# Fitting an antibody to the helices of TraM

How do you grip a surface that changes chemistry from one helical turn to the next? Our target, the transcriptional repressor TraM from Agrobacterium fabrum, sets arginines beside acidic residues, with aromatic and aliphatic patches close by. A binder has to cover those patches while compensating the charges for the water it displaces.

Here is the target: MESEDATLTKKVELRPLVGLTRGLHPADLEKLTIDAIRAHRRLVEKADELFQALPESYKSGKEVGGPQHLCYIEASIEMHAQMSAVSTLISILGYIPNATVN

And here is our starting antibody Fv: VH: QVQLVESGGGVVRPGRSLRLSCAASGFTFSDYQMNWVRQAPGKGLEWVAYIGFDGSSKYYRDSVKGRFTISRDDSKNTLYLQMNSLRTEDTAVYYCARIPWSLSPSSPPGRYLDVWGLGTTVTVSS VL: DIVMTQSPLSLSVTPGEPASISCRSSQSHLPFGRILYVDWYLQKPGHSPQLLIYLDSNRASGVPDRFSGSGSGTEYTLKISRVEAEDVGVYYCMQNNAGKLTFGQGTKLEIK

Folding the sequences together gives this model.
């Protein structure tokens, strides 16, 4: 079963987006979902760039903190937040749109 | 259908240059991260280079850094590998391969090579 | 960089019998909560590599259910429940760490 924190996050994220997208034509909702997925992919790449730019002591876990590490953490937070939105939009849409074929 | 086709391989002497191309079709090329992977005769697979969605992120294996340049032209659906200062150790079949978009509910999306090209042969010999 | 070490490097199997291939990573955990995933590829004789298993245990499209992947920490395993003649080739594990990829050395599977 999912953890208590994961379950809570899942429930909270579904409610605001359900109301926001109420009444949309399925094609519009699909477009929003595909756009959200594409945004998530760019955020993953940004987080990866910032990880690879860290000194080796950080990439091996021997050092933490400081401005460069915080930039990576901030990009990672944005990436995870976008993934939560994507997951919610897919739940509202009812299927995973085929963004890889267009 | 999804397809990747490499070209530009050949036989050259050490110190010379070659440019490999990988023509993509059947998918939205600009939505995919791309890689070059090589295989020396009788040897295993060896990653060479990576390029991100808009071409701003580029990574190389240490042994080719400074000599090889990966690039992409999304208007032509083509991936490139410029190989300068070639060495005999660069002799291999060169494959292009794409990283698909995928969803993972608990982690960052997976980064695996779902479609590979046919390969193009590069031979560097005296 | 993360090193992927395969064993065995060569495997000879009677048709219909199971096969198992291991891949060990040089690191069990990545910093900052990053997860190590392992993918598996098959290169049949005279062909390009093809994806078999992604993200440790997911079968790629068209891959028979006799192929399965598992693992955690430093140990990852590809299993074939019943080897068939078409399974001949070289199997590679791979990992991707923030855009840098590393392959194992390969395991050649032959039919006895």
């Amino acid at each position: 079963m999912e953890s208590e924190d994961a379950t809570l996050t899942k429930k909270v994220e579904l409610r605001p987006l359900v109301g926001l997208t109420r009444g949309l034509h399925p094609a519009d909702l699909e477009k929003l979902t595909i756009d959200a997925i594409r945004a998530h992919r760019r955020l993953v790449e940004k987080a990866d760039e910032l990880f690879q730019a860290l000194p080796e002591s950080y990439k091996s876990g021997k050092e933490v903190g400081g401005p460069q590490h915080l930039c990576y953490i901030e990009a990672s937070i944005e990436m995870h937040a976008q993934m939560s939105a994507v997951s919610t939009l897919i739940s509202i849409l009812g299927y995973i749109p085929n963004a890889t074929v267009n | 259908q999804v397809q990747l086709v490499e070209s530009g391989g050949g036989v050259v002497r050490p110190g010379r240059s070659l440019r490999l191309s990988c023509a993509a079709s059947g998918f939205t090329f600009s939505d995919y991260q791309m890689n070059w992977v090589r295989q020396a005769p009788g040897k295993g697979l060896e990653w060479v280079a990576y390029i991100g969605f808009d071409g701003s992120s580029k990574y190389y294996r240490d042994s080719v850094k400074g000599r090889f340049t990966i690039s992409r032209d999304d208007s032509k659906n083509t991936l490139y590998l410029q190989m300068n200062s070639l060495r005999t150790e660069d002799t291999a079949v060169y494959y292009c391969a794409r990283i698909p978009w995928s969803l993972s509910p608990s982690s960052p999306p997976g980064r695996y090579l779902d479609v590979w090209g046919l390969g193009t042969t590069v031979t560097v010999s005296s | 960089d993360i090193v992927m070490t395969q064993s065995p490097l060569s495997l000879s199997v009677t048709p219909g019998e199971p096969a198992s291939i291991s891949c060990r990573s040089s690191q069990s955990h990545l910093p900052f909560g990053r997860i190590l995933y392992v993918d598996w590829y098959l290169q049949k004789p005279g062909h390009s590599p093809q994806l078999l298993i992604y993200l440790d245990s997911n079968r790629a499209s068209g891959v028979p259910d006799r192929f399965s992947g598992s693992g955690s920490g430093t140990e990852y395993t590809l299993k074939i429940s019943r080897v068939e003649a078409e399974d001949v080739g070289v199997y590679y594990c791979m990992q991707n760490n923030a855009g840098k990829l590393t392959f194992g050395q390969g395991t050649k599977l032959e039919i006895k």

Every structure and outcome here comes from a computational prediction, with no experiment behind it. Binder residues carry H: for the heavy chain or L: for the light chain, numbered sequentially along each. Residues without a prefix belong to TraM.

## Trial 1: Q to G at position H:33, G to Y at H:52, F to R at H:53, R to V at H:111

These substitutions rank far worse than the start, which remains the running best. The model cannot place the antibody reliably, so we reason from the old contacts. Valine cannot keep the salt bridge from H:R111 to D48, and arginine puts a positive charge where H:F53 lay against R41. Either could hurt.

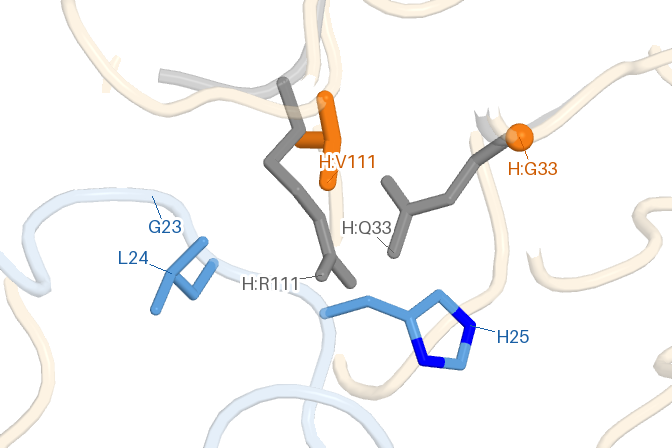
R to V at H:111 and Q to G at H:33, with the old binder overlaid on the new pose, old side chains gray, new ones orange, and target G23, L24 and H25 blue. These views use one predicted model apiece and draw its polar contacts as dashes; the discussion ignores those that don't recur across predictions.

## Trial 2: F to L at position H:53, W to F at H:101, R to Y at L:34, A to P at L:98

Predicted binding is weaker. Both new heavy-chain residues still touch R41. On the light chain, L:Y34 trades a salt bridge to D48 for a hydrogen bond, and L:P98, lacking a backbone NH, loses alanine's hydrogen bond to Q52. Those polar losses are plausible causes.

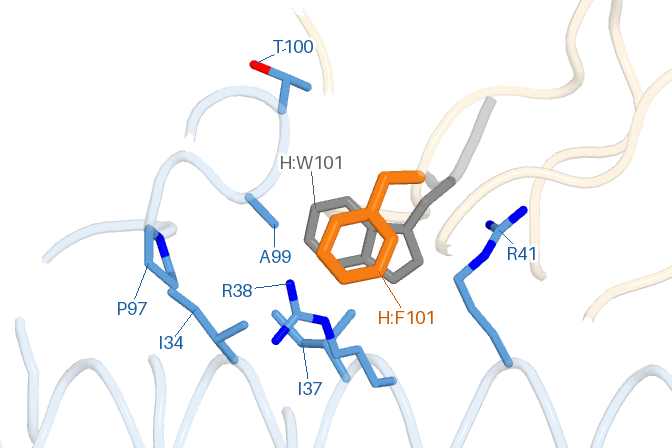
W to F at H:101, beside target I37, R38, R41 and A99.

## Trial 3: W to F at position H:101, R to Y at L:34, N to L at L:97, A to G at L:98

This combination also ranks worse. L:N97 and L:A98 both made backbone hydrogen bonds to Q52, and their replacements make neither. L:Y34 rests against F51 and Y72 but gives up the D48 salt bridge. The light chain seems to loosen its hold on this helix.

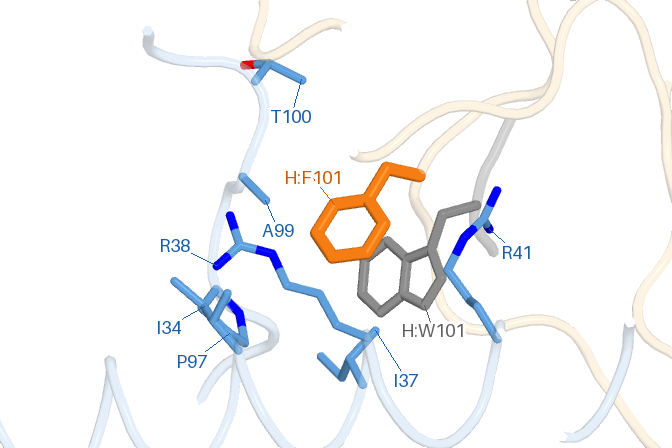
W to F at H:101, with target I37, R38, R41 and T100.

## Trial 4: F to I at position H:53, F to Y at L:32

The pair ranks slightly better and becomes the running best. L:Y32 keeps a ring among F51, H69 and Y72, while adding hydrogen bonds to H69 and the backbones of Y58 and E63. A hydroxyl plausibly suits this aromatic pocket's polar rim. H:I53 keeps the backbone hydrogen bond to E45, though it no longer leans on R41. We cannot divide the credit.

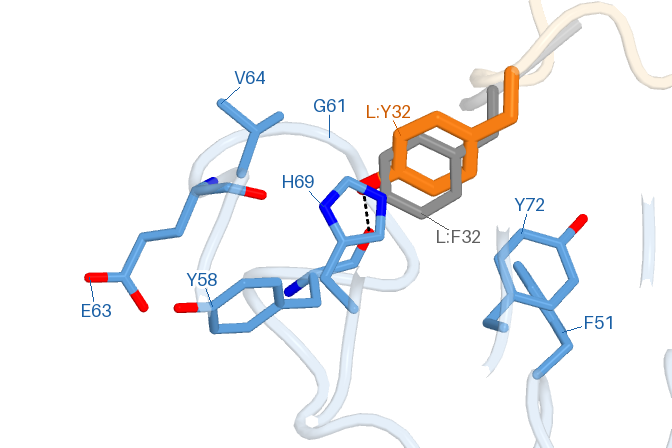
F to Y at L:32, among target F51, Y58, E63, H69 and Y72.

## Trial 5: I to R at position H:53, I to T at H:99, W to Y at H:101, R to G at L:34

By the model, this design is far less likely to bind, and no dependable arrangement emerges. Previously H:W101 covered I37, R38, R41 and A99, and L:R34 lay on F51. Shrinking both may remove too much packing, while arginine at H:53 again brings positive charge toward R41.

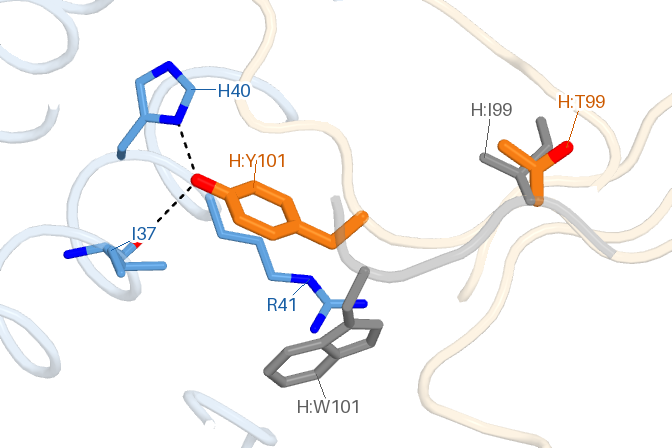
W to Y at H:101 and I to T at H:99, with the old binder overlaid on the new pose, near target I37, H40 and R41.

## Trial 6: I to M at position H:53, W to F at H:101, A to P at L:98, K to P at L:100

The set is predicted to be severely damaging. Its structure is too uncertain to read, but L:A98 and L:K100 both used to contact Q52. Two prolines so close together restrict the backbone and could distort that loop.

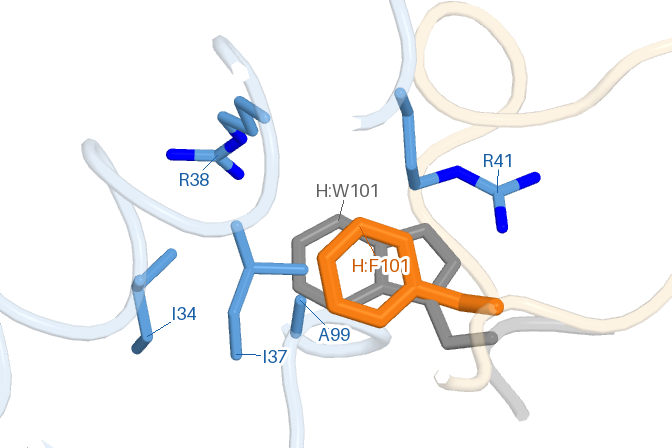
W to F at H:101, alongside target I34, I37, R38 and R41.

## Trial 7: Q to E at position H:33, I to L at H:53

Predicted binding is much weaker, and the model settles on no trustworthy complex. H:Q33 had hydrogen-bonded to both R41 and E45, as an amide that donates and accepts can do. Glutamate loses the donor and may repel E45. Leucine also changes the shape against E45, so it may share the blame.

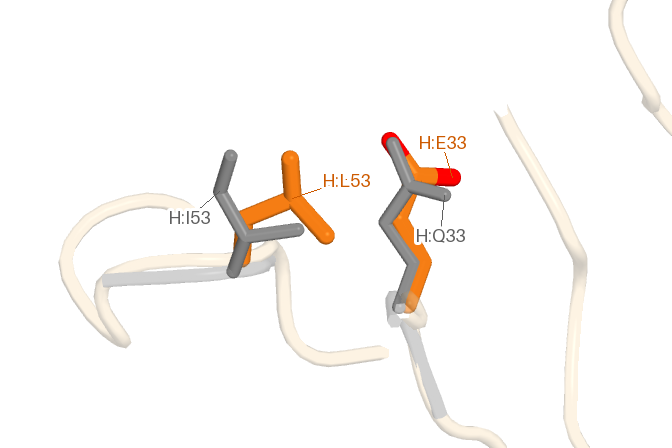
I to L at H:53 and Q to E at H:33, with the old binder overlaid on the new pose and no target residue near enough to draw.

## Trial 8: P to N at position H:100, W to F at H:101

This pair is predicted to be advantageous, and we carry both forward. The smaller ring sits on R41 and V44, where tryptophan spread from R41 across I37, R38 and A99. H:N100 only grazes the target and loses proline's backbone hydrogen bond to R41, but H:Y32 and H:Q33 gain contacts with that arginine. Phenylalanine appeared earlier in losing designs, so its company seems to matter. Perhaps removing proline lets the loop reseat the ring.

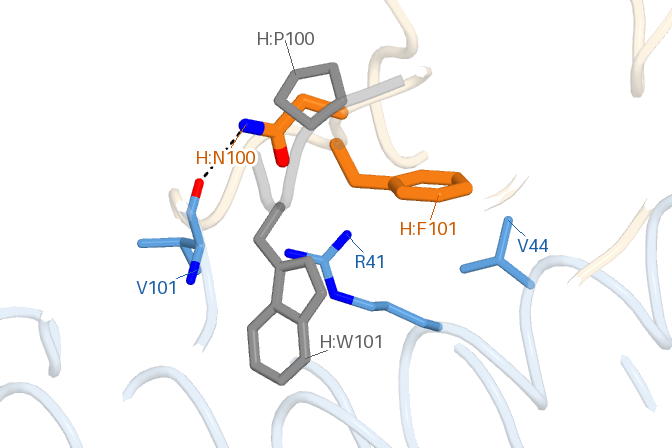
W to F at H:101 and P to N at H:100, with the old binder overlaid on the new pose, near target R41, V44 and V101.

## Trial 9: G to K at position H:52, P to H at H:108, P to W at L:31, R to F at L:34

The design ranks far worse, with no reliable placement. H:G52 lay close to E45, H:P108 skimmed H80, and L:P31 fitted against S60 and G61. Each becomes bulkier, so crowding is a reasonable guess, although losing L:R34 from F51 could matter too.

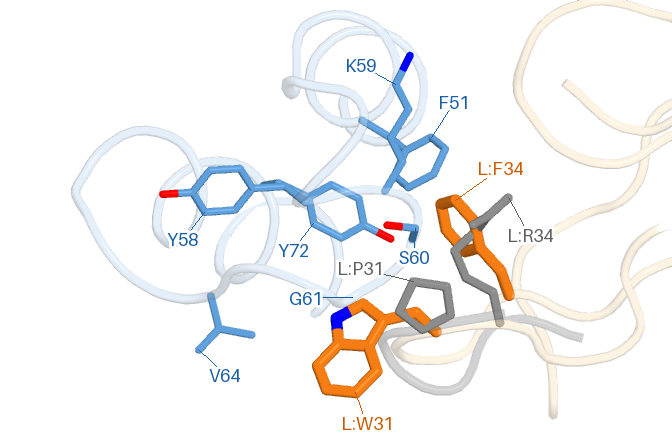
P to W at L:31 and R to F at L:34, near target F51, S60, G61 and Y72.

## Trial 10: S to Y at position H:104, S to D at H:106, V to A at L:38, N to D at L:97

Predicted binding is stronger, and all four join the running best. Their own contacts hardly explain it: H:Y104 and H:D106 merely brush M83 and H80, L:A38 makes no lasting contact, and L:D97 keeps the backbone hydrogen bond to Q52. The benefit may be indirect, since H:S57 now rests on E49, H:R111 meets V44, and L:R34 hydrogen-bonds to Y72.

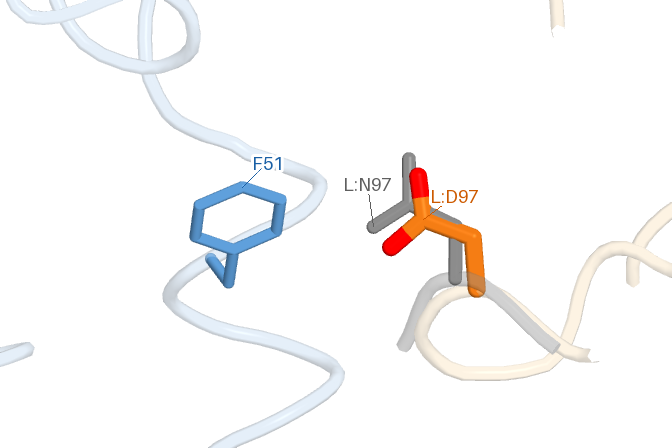
N to D at L:97, beside target F51.

## Trial 11: F to Q at position H:27, G to N at H:52, Y to L at H:104, Y to F at L:32

The model finds this variant less likely to bind. H:N52 gains hydrogen bonds to E45 and E49, and H:Q27 reaches V101, but the antibody shifts. L:F32 now lies against I73, without tyrosine's aromatic packing or hydrogen bonds. The heavy chain's gains apparently fail to offset the light chain's losses.

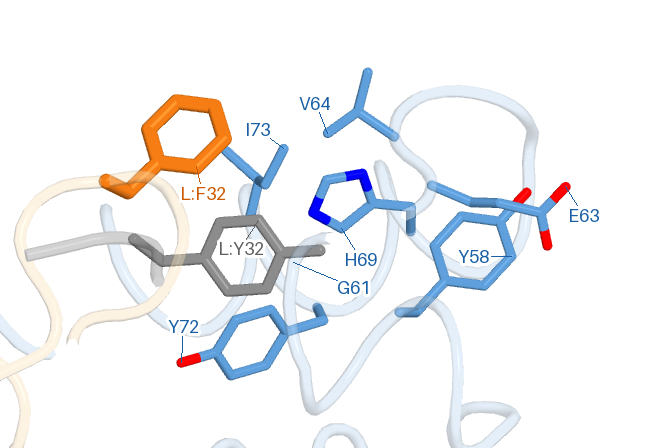
Y to F at L:32, with target Y58, E63, H69, Y72 and I73.

## Trial 12: L to I at position H:103, P to V at H:105

These two rank worse. Yet H:I103 adds M83 to its contact with I96, and H:V105 reaches E13, S84 and S87, so the local contacts do not explain the result. Losing proline may loosen the loop, and elsewhere H:S57 and H:R111 lose their packing against E49 and V44.

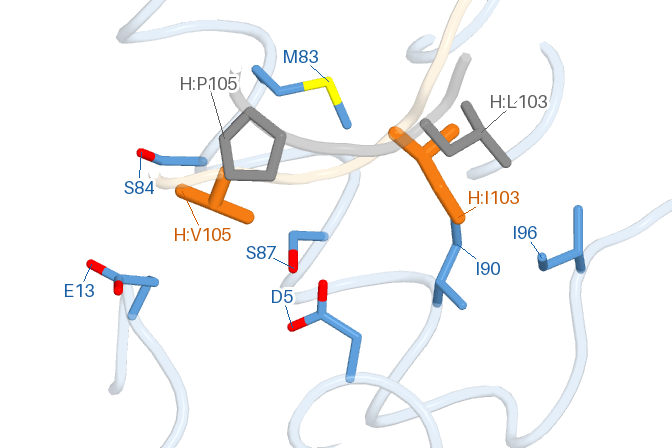
L to I at H:103 and P to V at H:105, near target E13, M83, S84, S87 and I96.

## Trial 13: Q to E at position H:33, I to F at H:53, Y to F at L:32, D to N at L:97

Together these are predicted to be damaging. H:F53 and L:N97 preserve their backbone hydrogen bonds. L:F32 stays in the aromatic pocket but cannot bond to the Y58 and E63 backbones, and H:E33 loses the hydrogen bond to E45. Those missing polar links are the likeliest explanation.

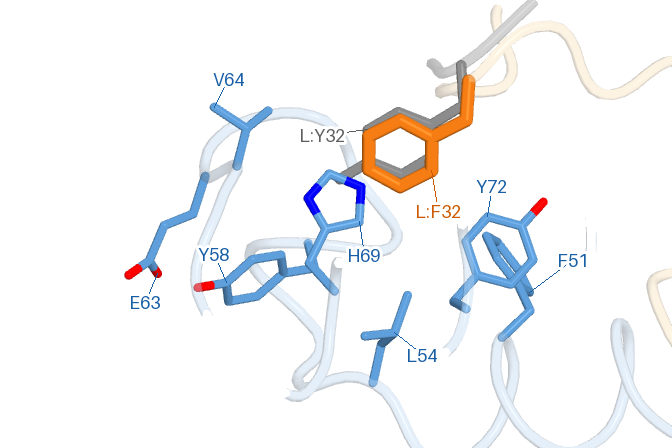
Y to F at L:32, among target F51, Y58, E63, H69 and Y72.

## Trial 14: Y to W at position H:32, K to L at L:100

The pair is predicted to be tolerated, ranking about the same, and the running best stays. H:W32 lies against R41, V101 and N102 and hydrogen-bonds to the T100 backbone, where tyrosine made only glancing contact. However, H:D31 and H:I53 lose contacts with R41, which may cancel the gain. L:L100 touches Q52 just as lysine did.

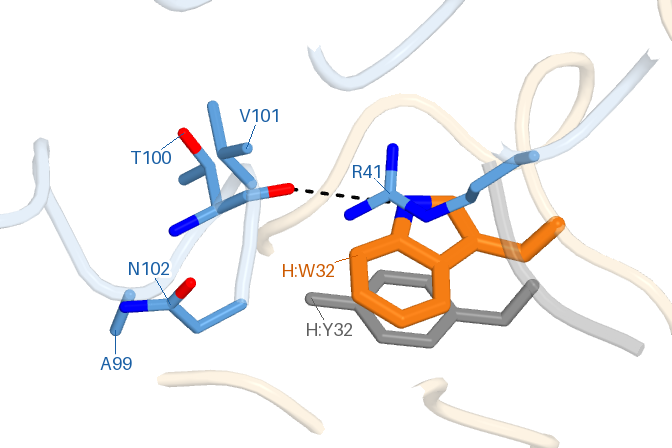
Y to W at H:32, beside target R41, T100, V101 and N102.

## Trial 15: I to N at position H:53, Y to F at L:32

Here predicted binding is far weaker. H:N53 retains its E45 contacts but stops covering R41. L:F32 loses tyrosine's hydrogen bonds along with its packing against F51 and Y72. Weakening two separate parts of the interface at once may account for the size of the drop.

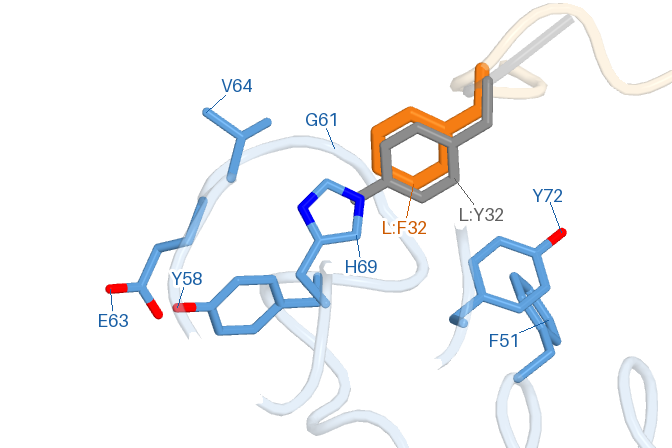
Y to F at L:32, with target F51, Y58, V64, H69 and Y72.

## Trial 16: P to I at position H:108, D to L at L:97

This design ranks far worse. Locally there is little to blame: H:I108 skims M79 and H80, while L:L97 keeps the Q52 hydrogen bond and gains contact with F51. But L:Y32 loses F51, and H:Q33 loses its bond to E45, so the new side chains may disturb better-placed ones.

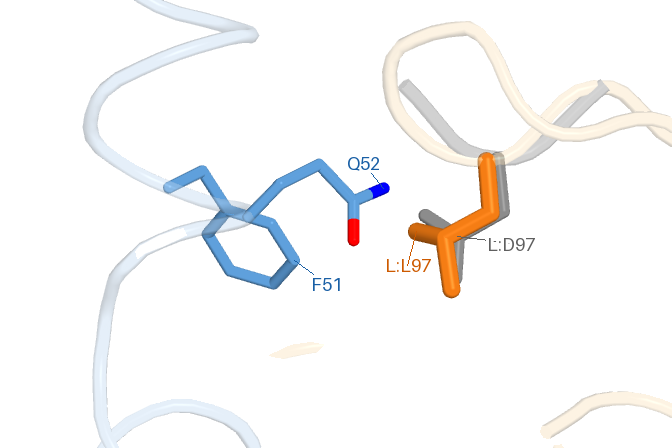
D to L at L:97, beside target F51 and Q52.

## The substitutions we carry forward

The overall best is the design from trial 10: VH: QVQLVESGGGVVRPGRSLRLSCAASGFTFSDYQMNWVRQAPGKGLEWVAYIGIDGSSKYYRDSVKGRFTISRDDSKNTLYLQMNSLRTEDTAVYYCARINFSLYPDSPPGRYLDVWGLGTTVTVSS VL: DIVMTQSPLSLSVTPGEPASISCRSSQSHLPYGRILYADWYLQKPGHSPQLLIYLDSNRASGVPDRFSGSGSGTEYTLKISRVEAEDVGVYYCMQNDAGKLTFGQGTKLEIK

It differs from the start by H:I53, H:N100, H:F101, H:Y104, H:D106, L:Y32, L:A38 and L:D97. It ranks far better than the start, although the model is only moderately confident of its interface.

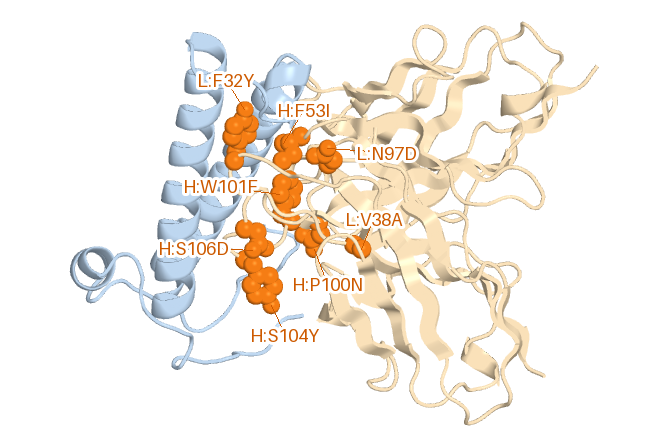
The whole final complex, with TraM pale blue, the binder pale orange, and side chains that differ from the start as orange spheres.

## What TraM asks of a binder

So what should you take away? Substitutions always came in groups, so each preference for a single position is an inference.

On the heavy chain, the predictions favor matched charges flanking nonpolar packing. H:D31 pairs with R38 and H:R111 with D48. Between them, hydrophobic H:I53 and H:F101 cover R41, V44 and E45, while the neutral amide of H:Q33 bonds to E45. H:P109 and H:L103 extend the packing to M79 and I96.

On the light chain, they favor tyrosine at L:32, with its ring among F51, Y58, H69 and Y72 and its hydroxyl reaching the target backbone. They also favor keeping arginine at L:34 beside F51 and Y72, and the backbone hydrogen bonds from L:D97 and L:A98 to Q52.

They disfavor designs with glutamate at H:33, larger residues in place of H:G52, arginine or asparagine at H:53, leucine at L:97, proline at L:98, or the loss of proline at H:105 or H:108. And whenever a substitution adds a contact, check what moves elsewhere, because against this target extra contacts often come without stronger predicted binding.